# Designing a minibinder against a YlbF family regulator

The target is a YlbF family regulator from the Patescibacteria group, possibly a single domain of it.

Target sequence: MTKMTKREKISLLLTLKGEFTENLENIEGFAKDSYDSILLALHPKEKQTVESLTDFTTRFITVAKKYITEEYELRLKTFTHEDLDAQIAYYASGADKKELLITEQMLKIRERFRFETYSPYFDTSAFSRSTCGGCGCRGDDD

Starting binder: MDALEIIREVFRYARRNINTFSPAEKEEFRSLAEEYKDLLYELLNELLEEDDDGGGDDDDDDEDDEAVNRALRLEIAELIIMIRRFLRLLAQQ

Here is the predicted structure of the unmutated complex.
């Protein structure tokens, strides 16, 4: 008889969602991605004061362990086995993939809404409103 | 930031479903990824230039505006890194 604990079901659910489990698989790769994001976002002058990748990775893993523990405890106390089974079934079925397809089509619907709403006054096909105000025009909200 | 959230969701799902894509779908996502990557780099660079214009100390601006700019730059950078990782995974297919 193979029965999964709640903890094992939480790990399966998070894997299906593409999120961290408590095993922290590939955590050093995610730490590297986060580190690269920081460096990319900082001015070149600021990059010289950034901690080493090694120090950042150690801190990243420490912080990740803290918060994944909190997430597991929250899920353990909140969801029954039946709740977890329903969540797993949803993500295993591909229903979230259908939601992605709607999201993409909804983006196109939103683009048509934007065109019909604003095109009497702006060329929305060539430029966004924020691009028009990009050289210091912070008051140009769309 | 509705547009950034949509981009995040598109590539989050594209990454999860990468092994189910046809060769034509892979090429469409590759092209889309390159296009969004270029747009995000342009936006990031605009925000960096805006923040750098005052020599690092802008007396005319609220310090909250600098914090908002920095937070937005981090969000954009995270998307760029996510898209670059997706492109690497596609290349391995």
């Amino acid at each position: 008889m193979t029965k999964m604990t709640k903890r094992e079901k939480i790990s399966l659910l998070l894997t299906l969602k593409g999120e961290f489990t408590e095993n922290l698989e590939n955590i050093e790769g995610f730490a590297k991605d986060s580190y690269d994001s920081i460096l990319l976002a900082l001015h070149p002058k600021e990059k010289q004061t950034v901690e080493s990748l090694t120090d950042f990775t150690t801190r990243f893993i420490t912080v990740a362990k803290k918060y994944i523990t909190e997430e597991y405890e929250l899920r353990l106390k909140t969801f029954t086995h039946e709740d977890l089974d329903a969540q797993i079934a949803y993500y295993a079925s591909g229903a979230d993939k259908k939601e992605l397809l709607i999201t993409e089509q909804m983006l196109k619907i939103r683009e048509r809404f934007r065109f019909e709403t604003y095109s009497p006054y702006f060329d929305t096909s060539a430029f966004s409103r924020s691009t028009c105000g990009g050289c210091g025009c912070r008051g140009d909200d769309d | 930031m509705d547009a950034l959230e949509i981009i995040r969701e598109v590539f989050r799902y594209a990454r999860r479903n990468i092994n189910t894509f046809s060769p034509a779908e892979k090429e469409e996502f590759r092209s889309l990824a390159e296009e969004y990557k270029d747009l995000l780099y342009e936006l990031l660079n605009e925000l960096l230039e805006e923040d750098d214009d005052g020599g690092g100390d802008d007396d005319d601006d609220d310090e909250d505006d600098e914090a908002v700019n920095r937070a937005l730059r981090l969000e954009i950078a995270e998307l760029i890194i996510m898209i670059r990782r997706f492109l690497r995974l596609l290349a391995q297919q």

Nothing here was tested in a laboratory: structures and effects on binding are all model predictions.

## Helix 3 and its partners across the interface

What happens with R12->K and A77->V, given that the binder's R12 forms a salt bridge with target E19 and its A77 sits against target S37, L40 and A41? The step is computed to be strongly unfavorable, leaving no reliable binding pose. Lysine keeps the charge, so the likelier culprit is valine crowding a spot suited to alanine.

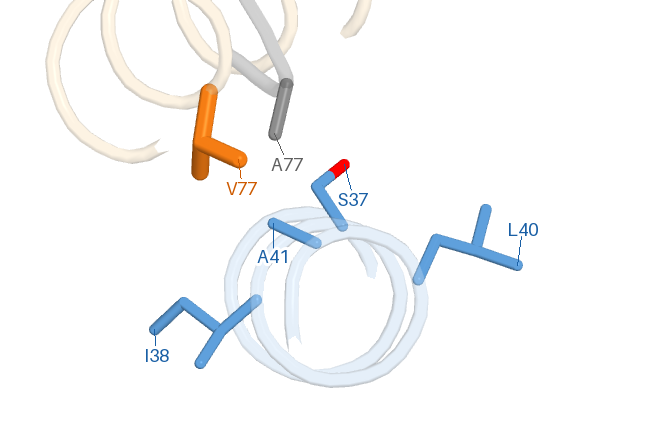
A77->V beside target S37, L40 and A41, with the old side chain gray, the new one orange and target residues blue. Here and below, any dashes link polar atoms that lie close in one sampled model; only those that persist from model to model count as bonds in the text.

Can that spot take a charge, with A77->E joined by E9->K, where the binder only grazes target L100? This too is computed to be very unfavorable, and the binder cannot be placed with confidence. Burying a carboxylate against target L40 and A41 would plausibly be costly.

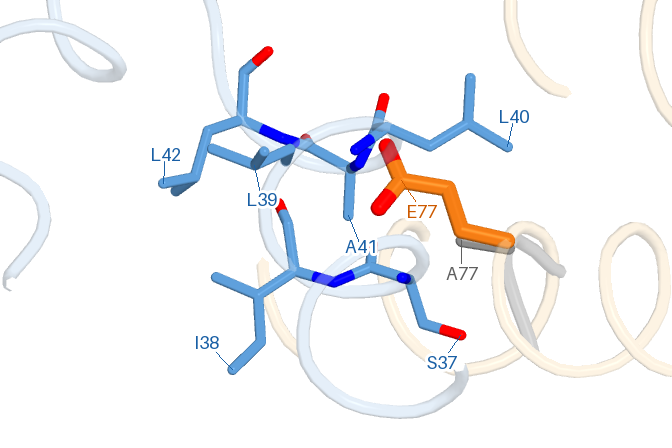
A77->E, laid onto the template's pose, near target S37, L40 and A41.

How about D2->N, L44->A and I81->T? In the template (the best design so far), D2 brushes target R110, L44 rests on target L40, and I81 lies along target D33, D36 and S37. The combination is computed to be highly unfavorable, with no dependable pose. Shrinking both L44 and I81 probably removes useful nonpolar surface.

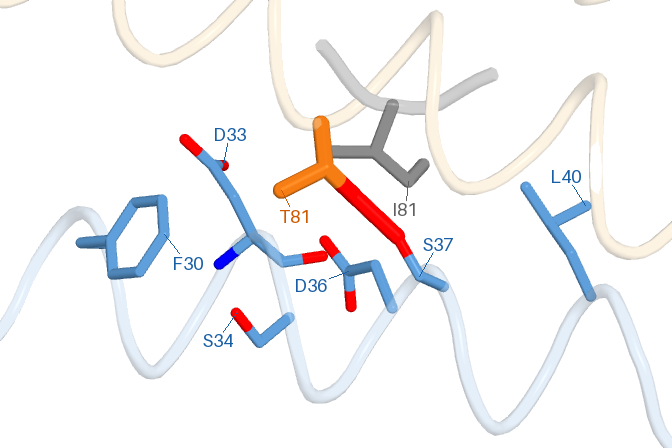
I81->T near target D33, D36, S37 and L40.

What follows from Y13->F, D52->N and L74->E? Binder Y13 leans on target L100, D52 meets target H43 and pairs with K45, and L74 covers target S37 and A41. The result is computed to be strongly unfavorable, and no convincing complex forms. A charge replacing leucine is one suspect, though the substitutions cannot be separated.

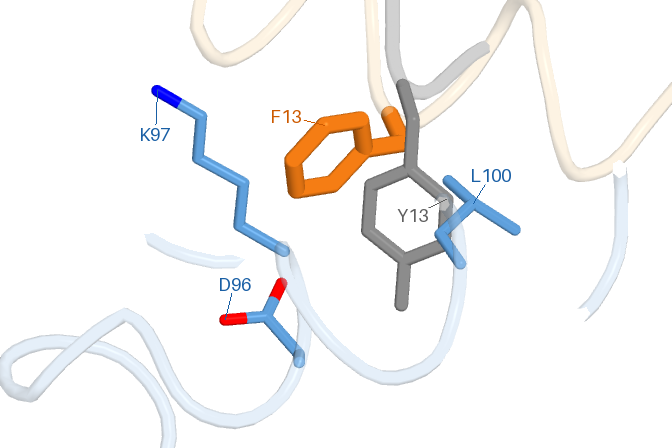
Y13->F near target D96, K97 and L100.

## The edges near target H43 and E19

Do D51->E and D52->Y matter, when both binder aspartates contact target H43, D51 through a hydrogen bond? The pair is computed to be about neutral. Neither new side chain keeps a steady contact, but the pose shifts and the backbone of binder L48 hydrogen-bonds to target H43, perhaps compensating.

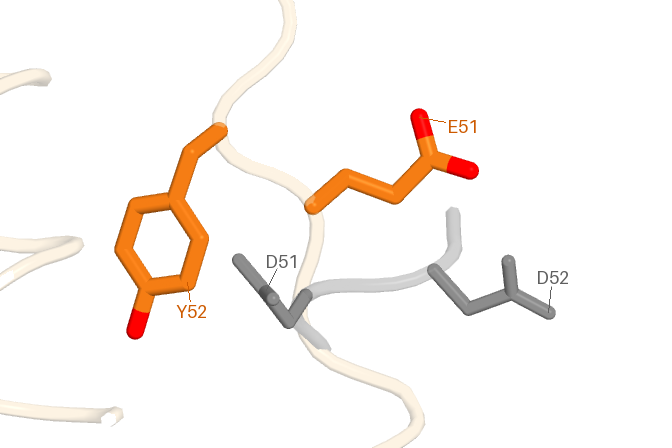
D51->E and D52->Y, with the old binder laid onto the new pose and no target residue close enough to draw.

What if R12->K, at the bridge to target E19, comes with N17->H, where the binder rests on target K97? Predicted binding hardly changes. Both contacts survive, while binder I81 gains target L40 and binder R73 stops packing on target A41. Lysine evidently can serve at position 12, which adds to the suspicion of A77->V in the opening step.

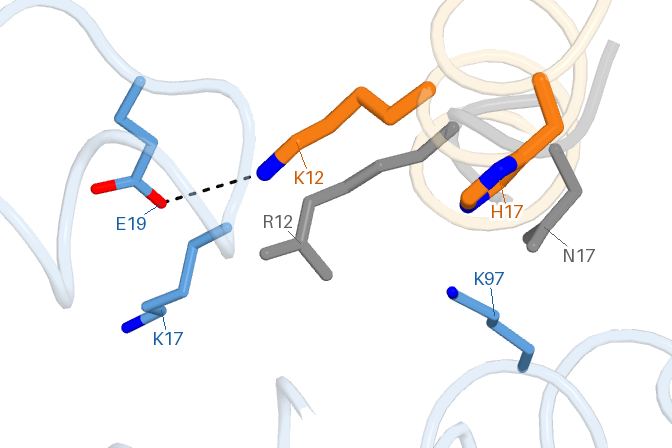
R12->K and N17->H with target K17, E19 and K97.

## Contacts along helices 1 and 3

How do R16->W, D61->R and L74->Y fare? Binder R16 hydrogen-bonds to the backbone of target K17 and pairs with D96, D61 pairs with target R138, and L74 covers target S37 and A41. The step is computed to be unfavorable. W16 lies against target K17, G18 and K97, Y74 adds target I38, and binder R73 pairs with target E46, but R61 finds no steady partner. The gains apparently do not repay the lost polar bonds.

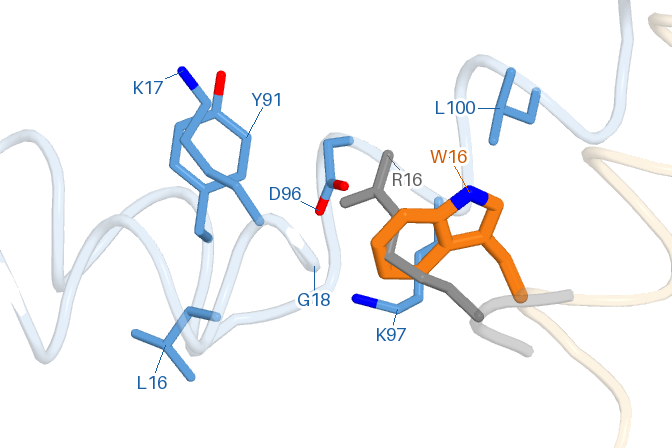
R16->W among target K17, G18, D96 and K97.

Is anything altered by E9->T, at the fringe of target L100, and K26->A, which has no lasting target contact? The effect is computed to be essentially neutral. The pose shifts, T9 skims target T103 and A26 stays free, suggesting that neither position carries much load.

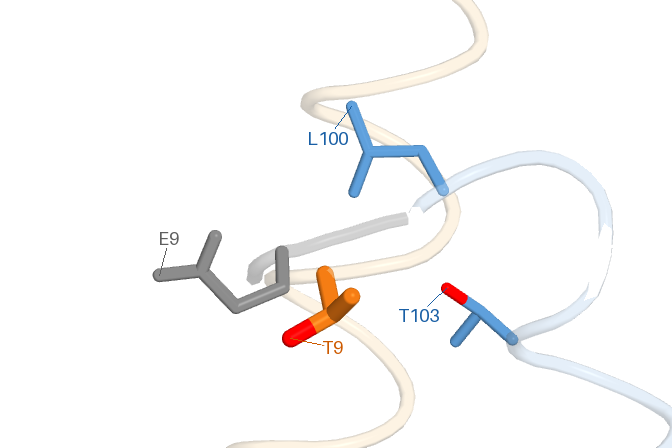
E9->T near target L100 and T103.

What about E9->D at that fringe, Y41->R where the binder meets target L40, and A77->V against target S37, L40 and A41? Together they are computed to be unfavorable. In a different pose, D9 reaches target L107 and pairs with R110, but R41 scarcely meets target L40 and V77 trades L40 for I38. Loosening the hold on L40 may outweigh the new salt bridge.

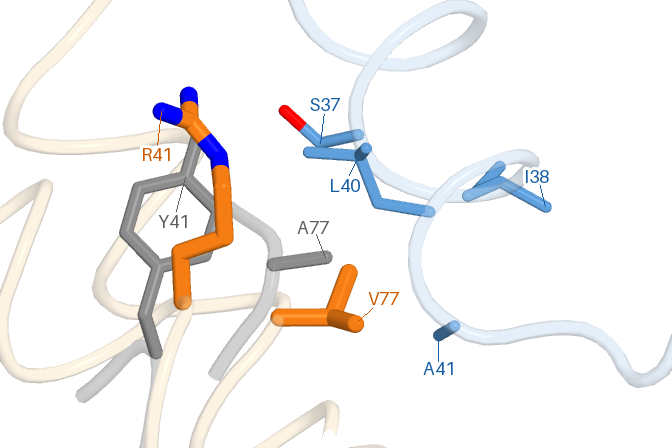
A77->V and Y41->R around target S37, I38, L40 and A41.

Do the aromatics I6->Y, R73->W and E78->Y suit this surface? Binder I6 rests on target L107, R73 hydrogen-bonds to the backbone of target A41, and E78 grazes target S37. The set is computed to be very unfavorable, with no trustworthy pose. Bulky rings may not fit, and tryptophan is unlikely to reproduce arginine's bond.

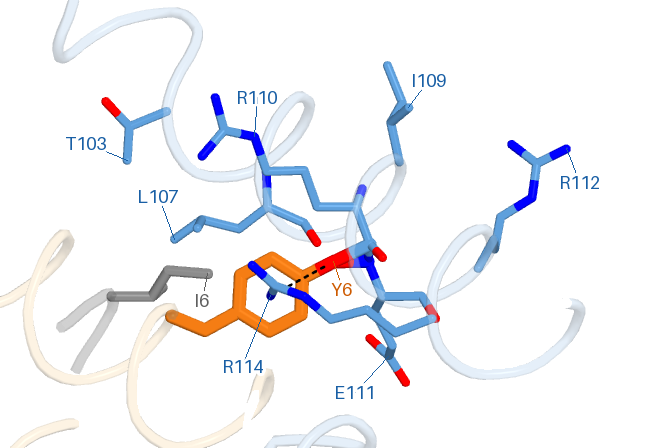
I6->Y near target T103, L107 and R110.

What of D65->E, away from the target, with R73->K at target A41 and L74->Q over target S37 and A41? This step is computed to be unfavorable. E65 remains free, K73 hardly reaches target A41, and Q74 hydrogen-bonds to target S37 and touches I38. The pose shifts, and binder L48 leaves target H43. Lysine may lack the reach and bonding geometry of arginine here.

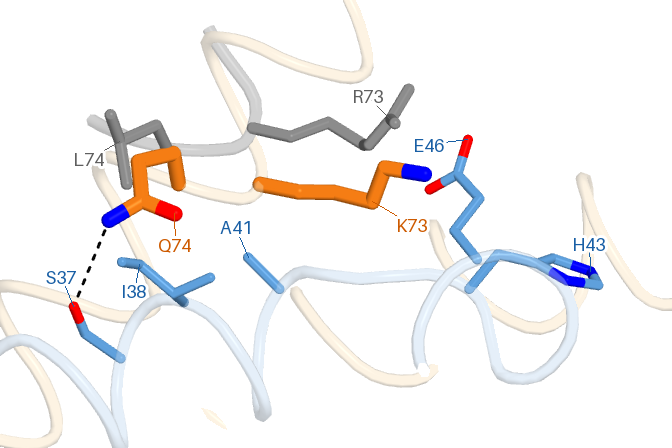
R73->K and L74->Q near target S37, I38 and A41.

How does the binder take R12->E at its bridge to target E19, Y13->F on target L100, and I81->L along target D33, D36 and S37? The outcome is computed to be strongly unfavorable, and no reliable pose emerges. Repulsion between binder E12 and target E19 is a plausible cause, although the subtler substitutions may contribute.

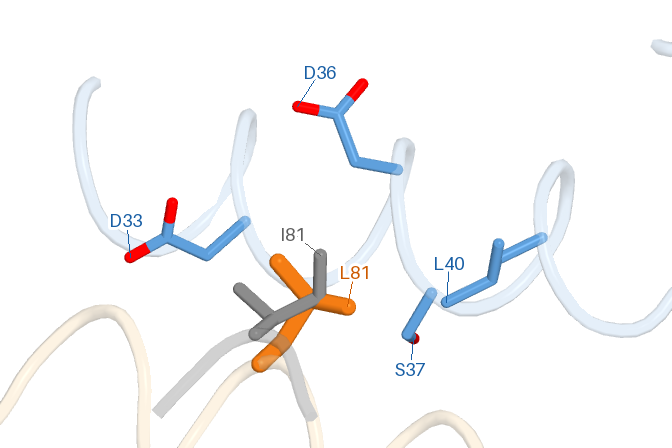
I81->L beside target D33, D36, S37 and L40.

And R12->F, Y36->V and R73->Q, where the binder's arginines engage target E19 and A41 while Y36 has no stable partner? These are computed to be highly unfavorable, again leaving the placement uncertain. Removing both positive charges probably weakens separate anchors at once.

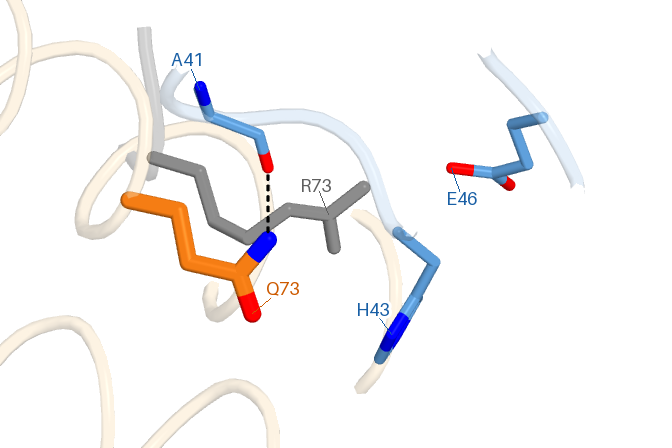
R73->Q near target A41, H43 and E46.

## The target helix from D96 to E111

What comes of Y13->Q on target L100, N17->H on target K97, and D51->Y at the hydrogen bond to target H43? The step is computed to be strongly favorable and becomes the template. Q13 keeps target L100, H17 adds a hydrogen bond to target D96, and Y51 spreads over target H43, K45 and E46. As the pose shifts, binder V10 reaches target T103, and binder T20 and F21 engage target K97, though binder R16 loses its bond to the target K17 backbone. A smaller residue 13 may let helix 1 settle closer, while tyrosine broadens the contact at helix 2. N17->H brought no gain alongside R12->K, so the credit belongs to the combination.

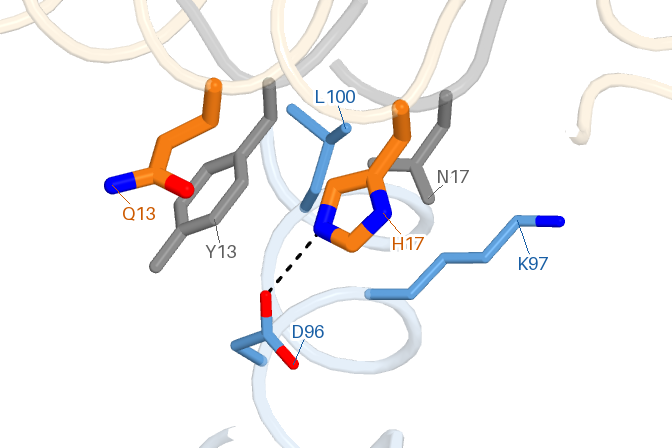
Y13->Q and N17->H with target D96, K97 and L100.

How does this template respond to Q13->R on target L100, L32->I at the margin of target E104, and E78->P at the margin of target S37? The change is computed to be roughly neutral and is not kept. R13 pairs with target D96, P78 meets target S37, I32 stays marginal, and binder H17 bonds to the target K97 backbone. However, binder V10 loses target T103 and binder L74 loses target S37, so gains and losses seem to cancel.

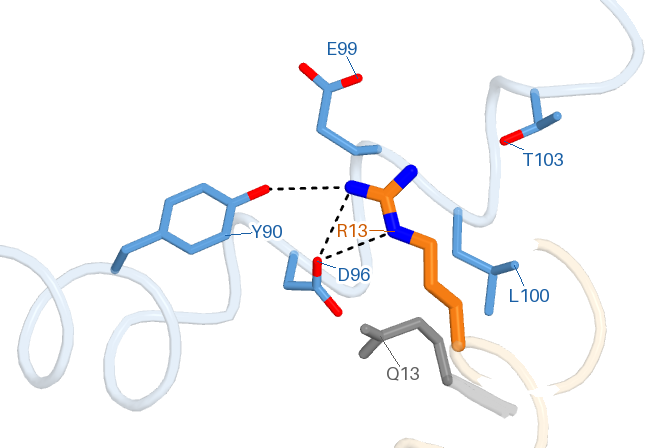
Q13->R near target D96, L100 and T103.

What do A3->R and E28->Y do, where binder A3 makes no steady contact and binder E28 sits near the like-charged target E104? They are computed to be favorable and are carried forward. R3 lies on target L107 and pairs with E111, while Y28 lightly touches target L101, E104 and Q105. Binder I7 also gains target L107, and binder Y36 hydrogen-bonds to target E104. The added salt bridge and the relief of repulsion could both help.

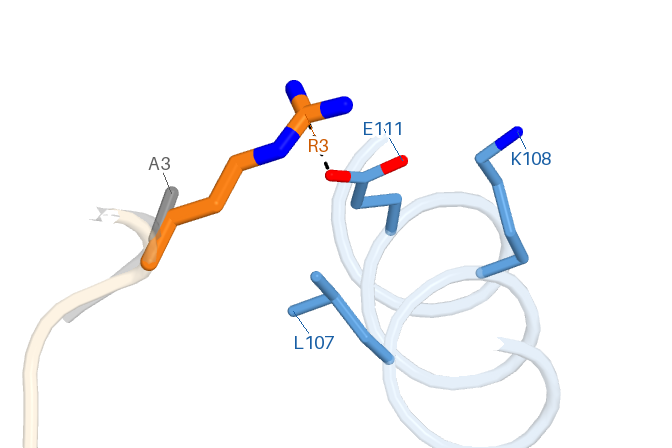
A3->R beside target L107, K108 and E111.

## What this target wants

The best design carries A3->R, Y13->Q, N17->H, E28->Y and D51->Y, and its predicted binding is far better than that of the starting binder.

Final sequence: MDRLEIIREVFRQARRHINTFSPAEKEYFRSLAEEYKDLLYELLNELLEEYDDGGGDDDDDDEDDEAVNRALRLEIAELIIMIRRFLRLLAQQ

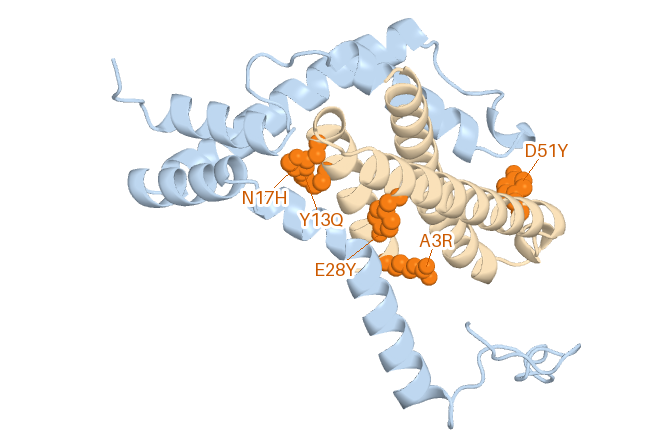
The final complex, with the target pale blue, the binder pale orange and side chains that differ from the start as orange spheres.

Around target S37, L40 and A41, the predictions favor the original binder residues: a small A77, nonpolar packing from Y41, L44, L74, I80 and I81, and R73 bonding to the target backbone. Nearby, they favor an aromatic at binder position 51 against target H43, K45 and E46.

Along target L100, T103 and L107, they favor nonpolar contact from binder I6, I7, V10, F21 and F29, with glutamine or arginine at position 13. The surrounding target acids call for complementary binder partners: R3 for E111, arginine or lysine at 12 for E19, R16 and H17 for D96, Y36 for E104, and R85 for D33.

The predictions argue against enlarging binder A77, replacing L74 or R73, removing the positive charge at 12 or 16, and placing an acid near target E104. Because every step combines substitutions, these preferences for single positions remain inferences.